# Side-chain replacements in a minibinder against an Acinetobacter flavin reductase-like protein

The target is a flavin reductase like domain-containing protein from Acinetobacter.

Target sequence: MTVANLQRTTLGEMVKIMQANQTDVDFTPLEFRKAMGKFATGVVVISSCHDGQTHAMTANAFMSGSLEPAMVLVSVGNSAASHEKISLGEYFGISILHEDQIQVSNHFAGKHAEHFKPEFEYIADFPVIKNAAVQVVTKLQFSYPCGDHTLFVGLVTHLQQQDGVKPLVFHSGKYAQIAG

Starting binder sequence: GMDEFKDLFEGFQMIDDDDRPEYIEYMKEKFAEYQVEAKKNGASDEELALAKKAVDLMVEYMKNQ

Computed backbone of the complex, before any changes:
Amino acid sequence: MTVANLQRTTLGEMVKIMQANQTDVDFTPLEFRKAMGKFATGVVVISSCHDGQTHAMTANAFMSGSLEPAMVLVSVGNSAASHEKISLGEYFGISILHEDQIQVSNHFAGKHAEHFKPEFEYIADFPVIKNAAVQVVTKLQFSYPCGDHTLFVGLVTHLQQQDGVKPLVFHSGKYAQIAG
Amino acid sequence: GMDEFKDLFEGFQMIDDDDRPEYIEYMKEKFAEYQVEAKKNGASDEELALAKKAVDLMVEYMKNQ
């Protein structure tokens, strides 16, 4: 498969996703997104590393899954660039962003500002977002199909956090802050 | 590159709703840059047309989410 054919294949996958029929339900994708937005979340950056290249994406589909052993999970779209990187690299990092890191969030959501460069730092040689409120490194344990997403479950191997910072919040399609 | 478009497609859900029109225009700008580079690197008219169709569908999808 040539580079052009691979690019064409990827575009075909995205077109298929965008043209897929809704399930037989009485709500629209927009209604679902709005309803799920009522559930306020933090914001994370999922980092991965494969072939010496760091890749990262902004998400809020993150949860703590287990205390013993310590496990977390993320829901990653099957068409996302990070999906392949996590699968092949078998590790992923999670950086829980603090309230002053909206530009970091926008950058890894794909909107790059001309004069902003996000910074990584490293825990056990794995990239995480510099100055995030919480930084974890995980070893991938399980992957489960979930519709047009995959649930990646990681065993937490390293954890750092800082005190005295407030999280970046996402609620109803907007970034928000915790009051006080 | 194609990873950049994957990032844009996946990331729009994390863009503030008030910023969506600007985000869509940003994506169109990045696609225009991609087209110039792809043509210089030998992409056929058919490949460029397929890429444009995909971007147009992405824009429509983002406006309806």

All structures and binding effects described here are computational predictions, not experimental measurements.

## Design 1: Ile15Phe

The predicted outcome of Ile15Phe is a large loss of binding. Binder Ile15 sits in a loop, lightly brushing target residues including Ala109, Lys111 and Phe170. With phenylalanine, the binder cannot be placed reliably, perhaps because the rigid ring needs more room than the site offers. The starting design remains the incumbent, the best so far.

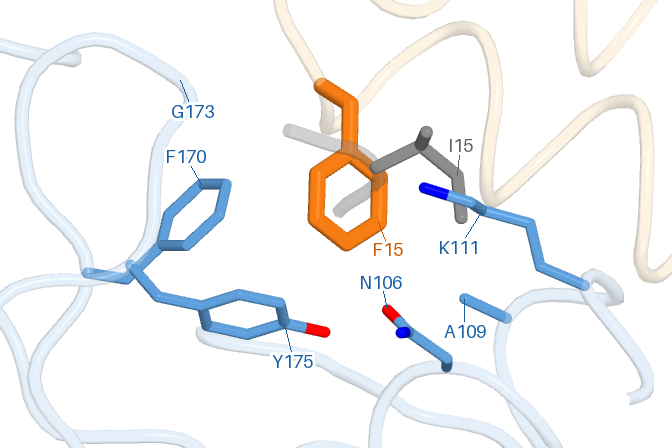
Ile15Phe, with the old side chain in gray, the new in orange, and target residues including Ala109, Lys111 and Phe170 in blue. Throughout, dashed lines are the polar contacts of just the one model drawn; the text counts only contacts that most of the models share.

## Design 2: Tyr23Lys

For Tyr23Lys, the computation gives much weaker binding. Tyr23, in binder helix 2, hydrogen-bonds to the backbone of target Ala109 and rests against target Lys111. The variant has no dependable bound arrangement. Lysine removes the ring and may also be repelled by Lys111. The incumbent stays.

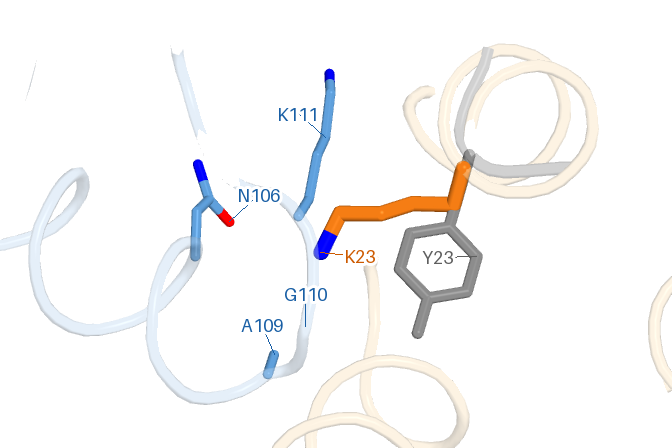
Tyr23Lys, overlaid on the earlier design's pose, beside target Ala109, Gly110 and Lys111.

## Design 3: Lys6Phe

Following Lys6Phe, the complex is predicted to be more stable. This position in binder helix 1 trades contacts with target Thr10 and Ala81 for target Met14 and Ser79. Aromatic rings pair well with methionine, which plausibly helps here. Binder Asp7 also gains a hydrogen bond to the backbone of target Ala81, although binder Asp3 and Glu22 lose salt bridges. This design becomes the incumbent.

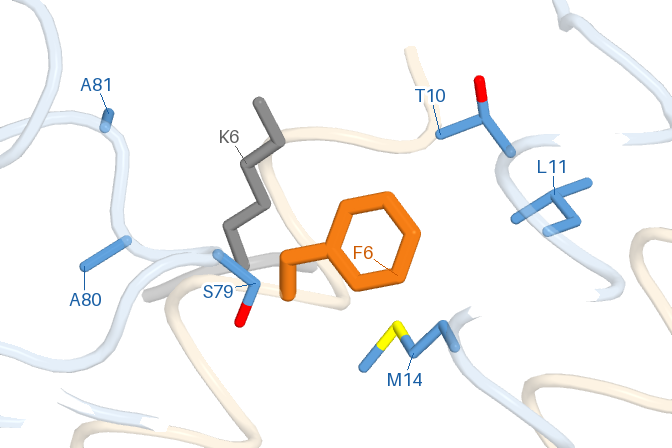
Lys6Phe with target Thr10, Met14, Ser79 and Ala81.

## Design 4: Glu10Thr

The modelled outcome of Glu10Thr is a loss of binding. Glu10, in binder helix 1, lies against target Ala80, whereas threonine only grazes Ser79 and Ala80. The shorter, branched side chain probably lacks the reach for this surface. Glu10 is kept.

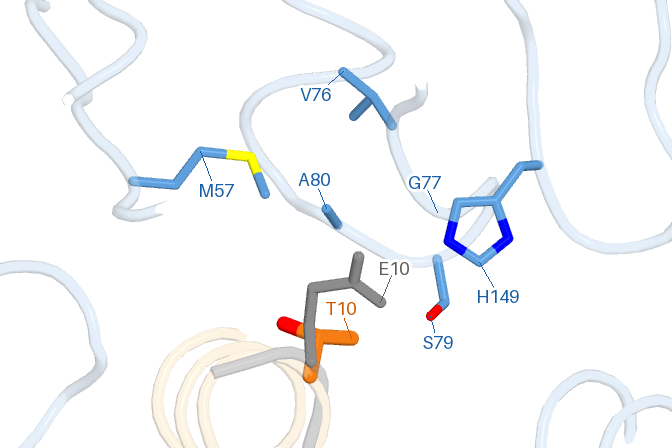
Glu10Thr near target Gly77, Ser79 and Ala80.

## Design 5: Tyr23Phe

Tyr23Phe is computed to tighten binding. Without its hydroxyl, the binder's ring gives up the hydrogen bond to target Ala109. It also leaves target Lys111 but stays against Gly110. Together with Tyr23Lys, this suggests that the ring matters more than the hydroxyl, though the contacts do not explain the gain itself. Phe23 joins Phe6 in the incumbent.

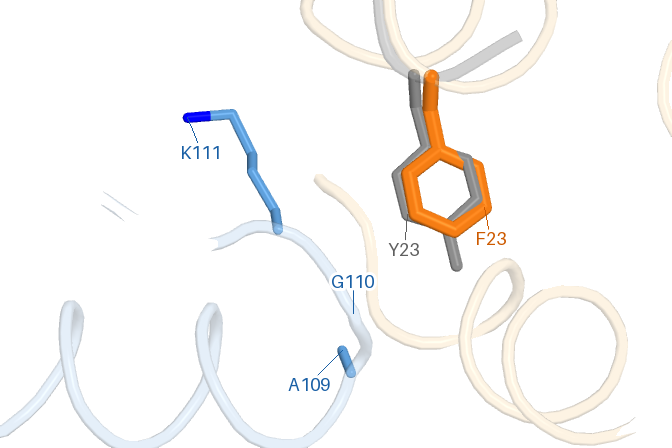
Tyr23Phe beside target Ala109, Gly110 and Lys111.

## Design 6: Met14Val

Following Met14Val, the modelled complex is far less stable. Binder Met14, at the end of helix 1, nestles among target Val43, Thr58, Ala59, Asn60 and Phe170. Valine keeps the backbone hydrogen bond to target Tyr175 but no longer reaches Val43 or Phe170. This pocket appears to need a long, flexible, nonpolar side chain. Met14 stays.

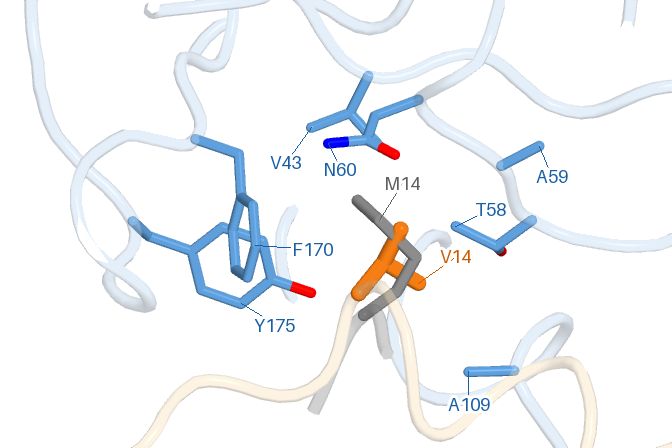
Met14Val among target Val43, Thr58, Ala59, Asn60, Phe170 and Tyr175.

## Design 7: Asn64Gln

The predicted outcome of Asn64Gln is no real change in binding. Near the end of binder helix 3, either amide only skims target Leu30, so the extra methylene presumably has little to act on. The incumbent keeps Asn64.

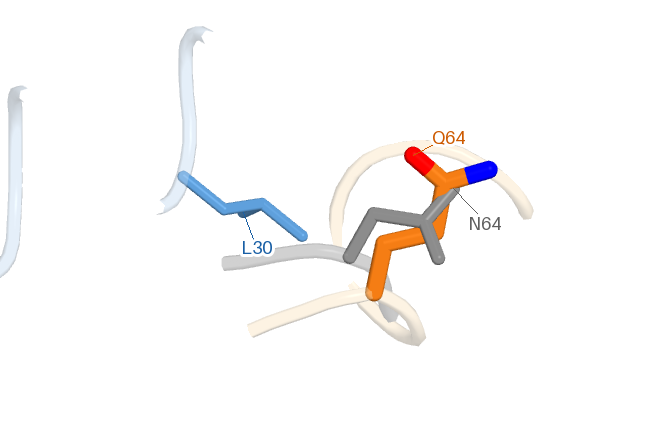
Asn64Gln near target Leu30.

## Design 8: Ile15Glu and Phe23Trp

For Ile15Glu with Phe23Trp, computed binding is much weaker. In the incumbent, binder Ile15 contacts target Ala109 and binder Phe23 contacts target Gly110. The variant finds no trustworthy position on the target. Burying a charge or enlarging the ring could each be costly, and the pair cannot tell us which. Neither is adopted.

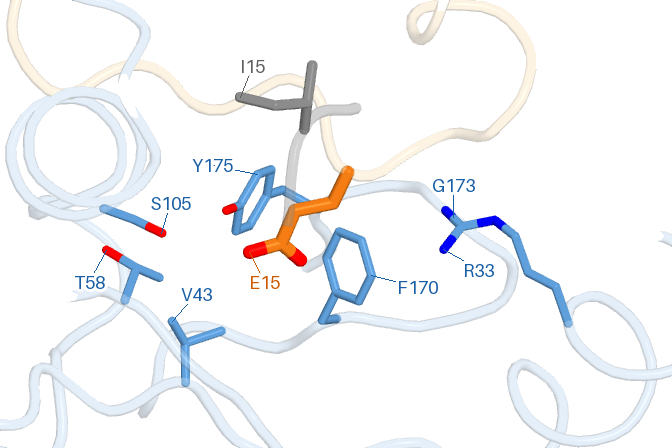
Ile15Glu, overlaid on the earlier design's pose, with target Arg33, Phe170, Gly173 and Tyr175.

## Design 9: Glu10Gln and Leu57Phe

Following Glu10Gln and Leu57Phe, the complex is predicted to be less stable. Binder Gln10 still touches target Ala80, but lacks the glutamate's contact with target Met57 and its hydrogen bond to the backbone of target Gly77. In binder helix 3, Phe57 keeps the leucine's contact with target Met18 but loses target Val15. Either replacement could be responsible, and the incumbent stands.

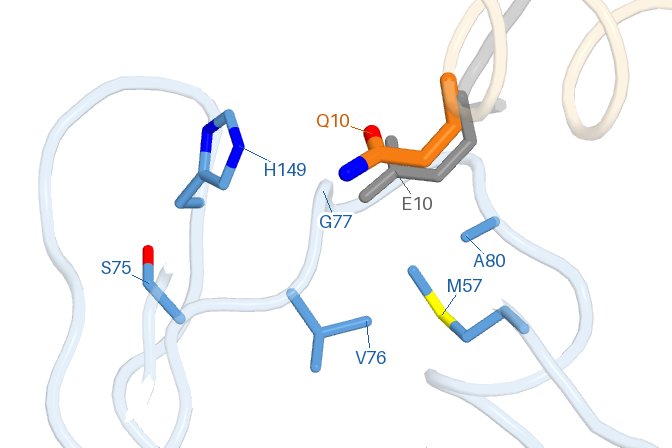
Glu10Gln with target Met57, Gly77 and Ala80.

## Design 10: Asp17Glu and Met58Arg

The computed outcome of Asp17Glu with Met58Arg is a loss of binding. In binder helix 2, Glu17 preserves the backbone hydrogen bond with target Gly173 but loses the salt bridge to target Arg33, despite its unchanged charge. In helix 3, Arg58 gives up the methionine's packing against target Met14. Binder Phe9 and Glu10 lose contacts too, so no single cause emerges. Both replacements are dropped.

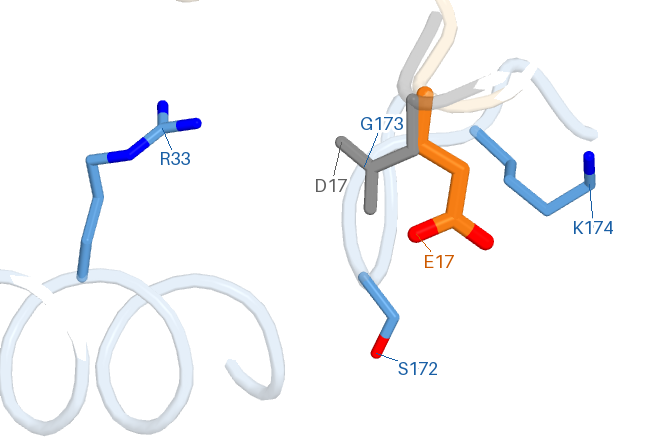
Asp17Glu beside target Arg33, Gly173 and Lys174.

## Design 11: Phe9Tyr and Tyr61Lys

Phe9Tyr and Tyr61Lys together are computed to tighten binding. In binder helix 3, Tyr61 hardly meets target Met18, whereas Lys61 lies along it and hydrogen-bonds to its backbone. Lysine can do both because it has a nonpolar stem and a charged tip. In helix 1, Tyr9 leaves target Met14 and only brushes Met18, while binder Glu10 switches its hydrogen bond from target Gly77 to Ser79. Credit cannot be divided, and both replacements enter the incumbent.

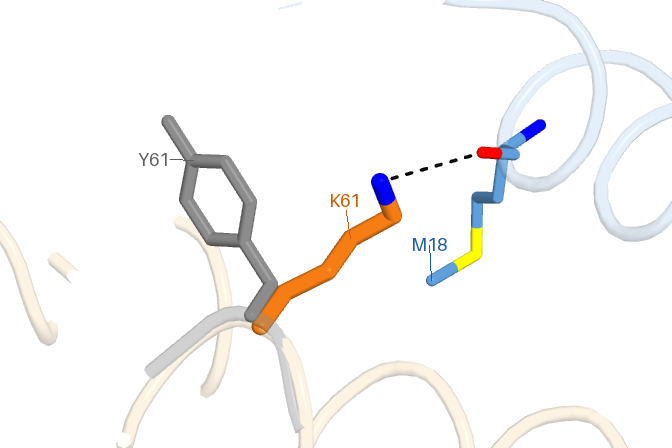
Tyr61Lys beside target Met18.

## Design 12: Asp16Glu

Following Asp16Glu, the modelled complex is about equally stable. This binder loop residue still contacts target Lys174 and Tyr175 and hydrogen-bonds to the Tyr175 backbone. Salt bridges from binder positions 16 and 18 to Lys174 disappear, while one forms between binder Asp19 and target Lys111, possibly compensating. The incumbent retains Asp16.

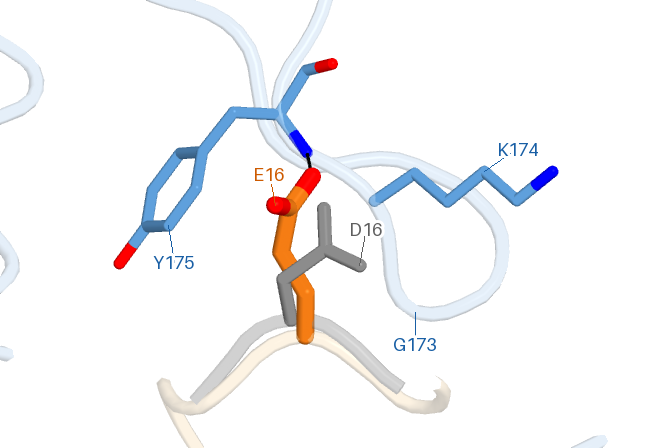
Asp16Glu with target Gly173, Lys174 and Tyr175.

## Design 13: Asp18Pro

The predicted outcome of Asp18Pro is a large loss of binding. Asp18, early in binder helix 2, forms a salt bridge with target Lys174, while proline makes no lasting contact. Design 12 loses the same bridge at no net cost, so proline may also be constraining the backbone next to binder Asp16 and Asp17. Asp18 stays.

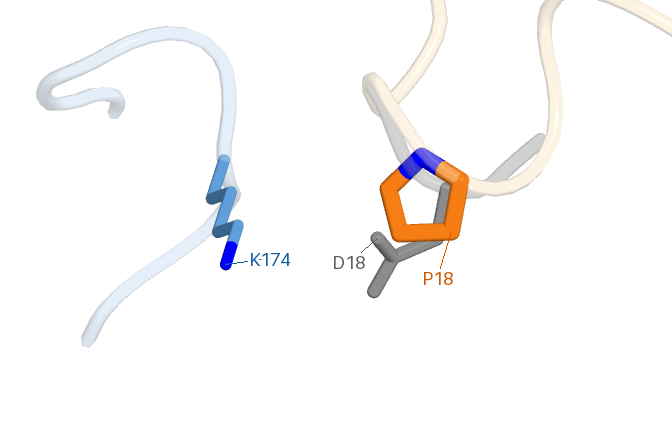
Asp18Pro near target Lys174.

## Design 14: Leu8Glu and Gly11Asn

For Leu8Glu with Gly11Asn, the computation gives much weaker binding. In binder helix 1, Leu8 rests on target Gly110 and Gly11 just grazes target Ala109. No reliable complex emerges for the variant. A charge may suit this patch poorly, or asparagine may crowd a space that glycine leaves open. Neither replacement is carried forward.

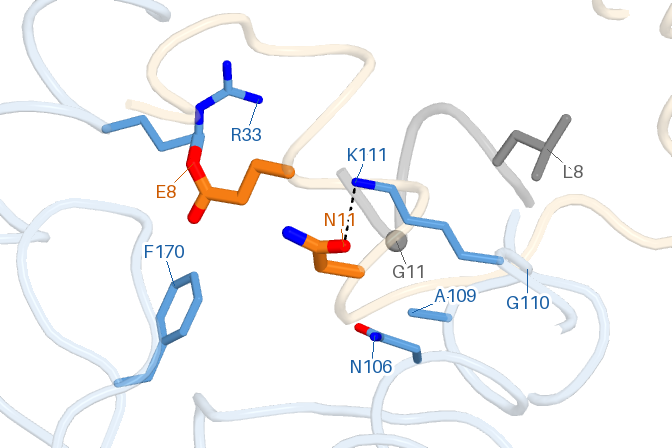
Leu8Glu and Gly11Asn with target Asn106, Ala109, Gly110 and Lys111.

## Design 15: Leu50Glu and Asn64Gln

Following Leu50Glu and Asn64Gln, both in binder helix 3, the complex is predicted to be about as stable as before. Glu50 keeps the contact with target Leu11 and exchanges packing against target Gly12 for a hydrogen bond to its backbone. Binder position 64 bonds to target Leu30 backbone to backbone with either side chain. The incumbent is unchanged.

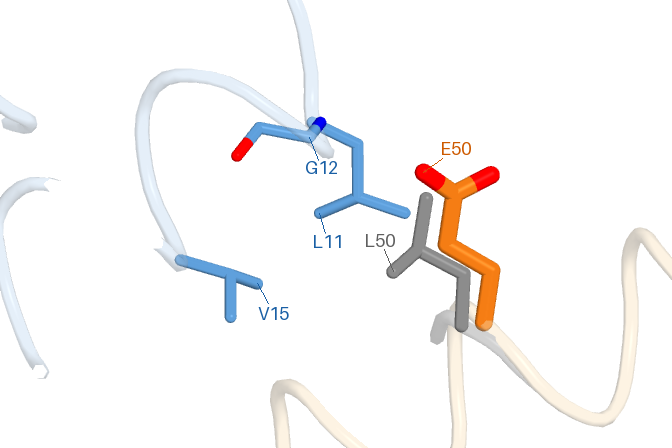
Leu50Glu beside target Leu11, Gly12 and Val15.

## Design 16: Lys53Gln

The modelled outcome of Lys53Gln is no real change in binding. From binder helix 3, both side chains lean on target Val15, suggesting that this contact uses their methylene groups and needs no charge. Lys53 is retained.

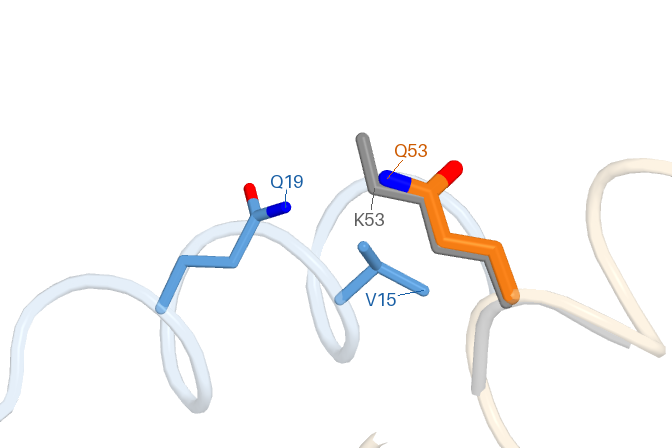
Lys53Gln with target Val15 and Gln19.

## Design 17: Asp18Tyr and Lys53Ser

Asp18Tyr and Lys53Ser together are computed to weaken binding. Binder Tyr18 cannot form the salt bridge to target Lys174, and the short Ser53 loses touch with target Val15. Binder Asp16 also loses its hydrogen bond to the backbone of target Tyr175. Any of these losses may contribute, and the incumbent stays.

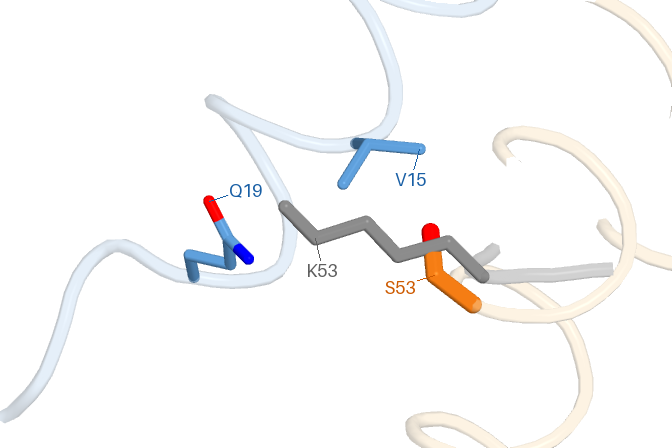
Lys53Ser with target Val15 and Gln19.

## The final design

The best design overall is design 11, which carries Lys6Phe, Phe9Tyr, Tyr23Phe and Tyr61Lys. It is predicted to bind far better than the start, and its interface is modelled with confidence.

Final binder sequence: GMDEFFDLYEGFQMIDDDDRPEFIEYMKEKFAEYQVEAKKNGASDEELALAKKAVDLMVEKMKNQ

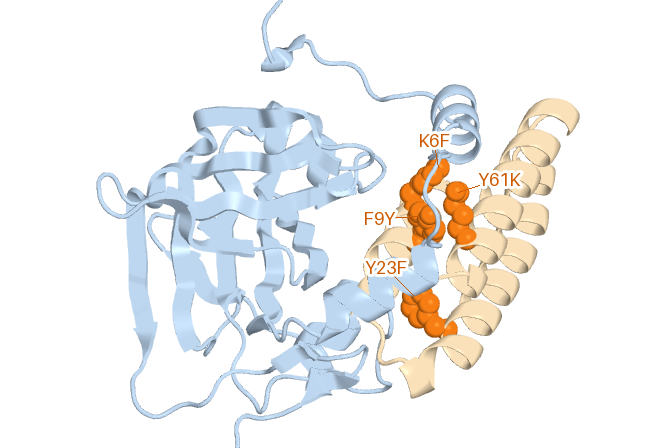
The final complex, with the target in pale blue, the binder in pale orange and side chains that differ from the start as orange spheres.

## What this target wants from a binder

The predictions favor a long nonpolar side chain at binder position 14, where methionine reaches target Val43 and Phe170, with isoleucine beside it at 15. They favor phenylalanine at 6, against target Leu11 and Met14, and at 23, against target Gly110 and Lys111.

Acidic binder residues supply much of the polar interface: Glu10 reaches target Ser79 and Ala80, Asp17 pairs with target Arg33, and Asp16 and Asp18 pair with target Lys174. Binder Leu57, Met58 and Lys61 gather around target Met18, though Lys61 is supported only in combination with Tyr9. Binder positions 16, 53 and 64 tolerate similar polar residues, and 50 accepts glutamate alongside Gln64.

On the binder, the predictions argue against valine at 14, phenylalanine at 15, proline at 18, lysine at 23 and, less strongly, threonine at 10. New charges at 8, 15 and 58 also deserve caution, although each appears only together with another replacement.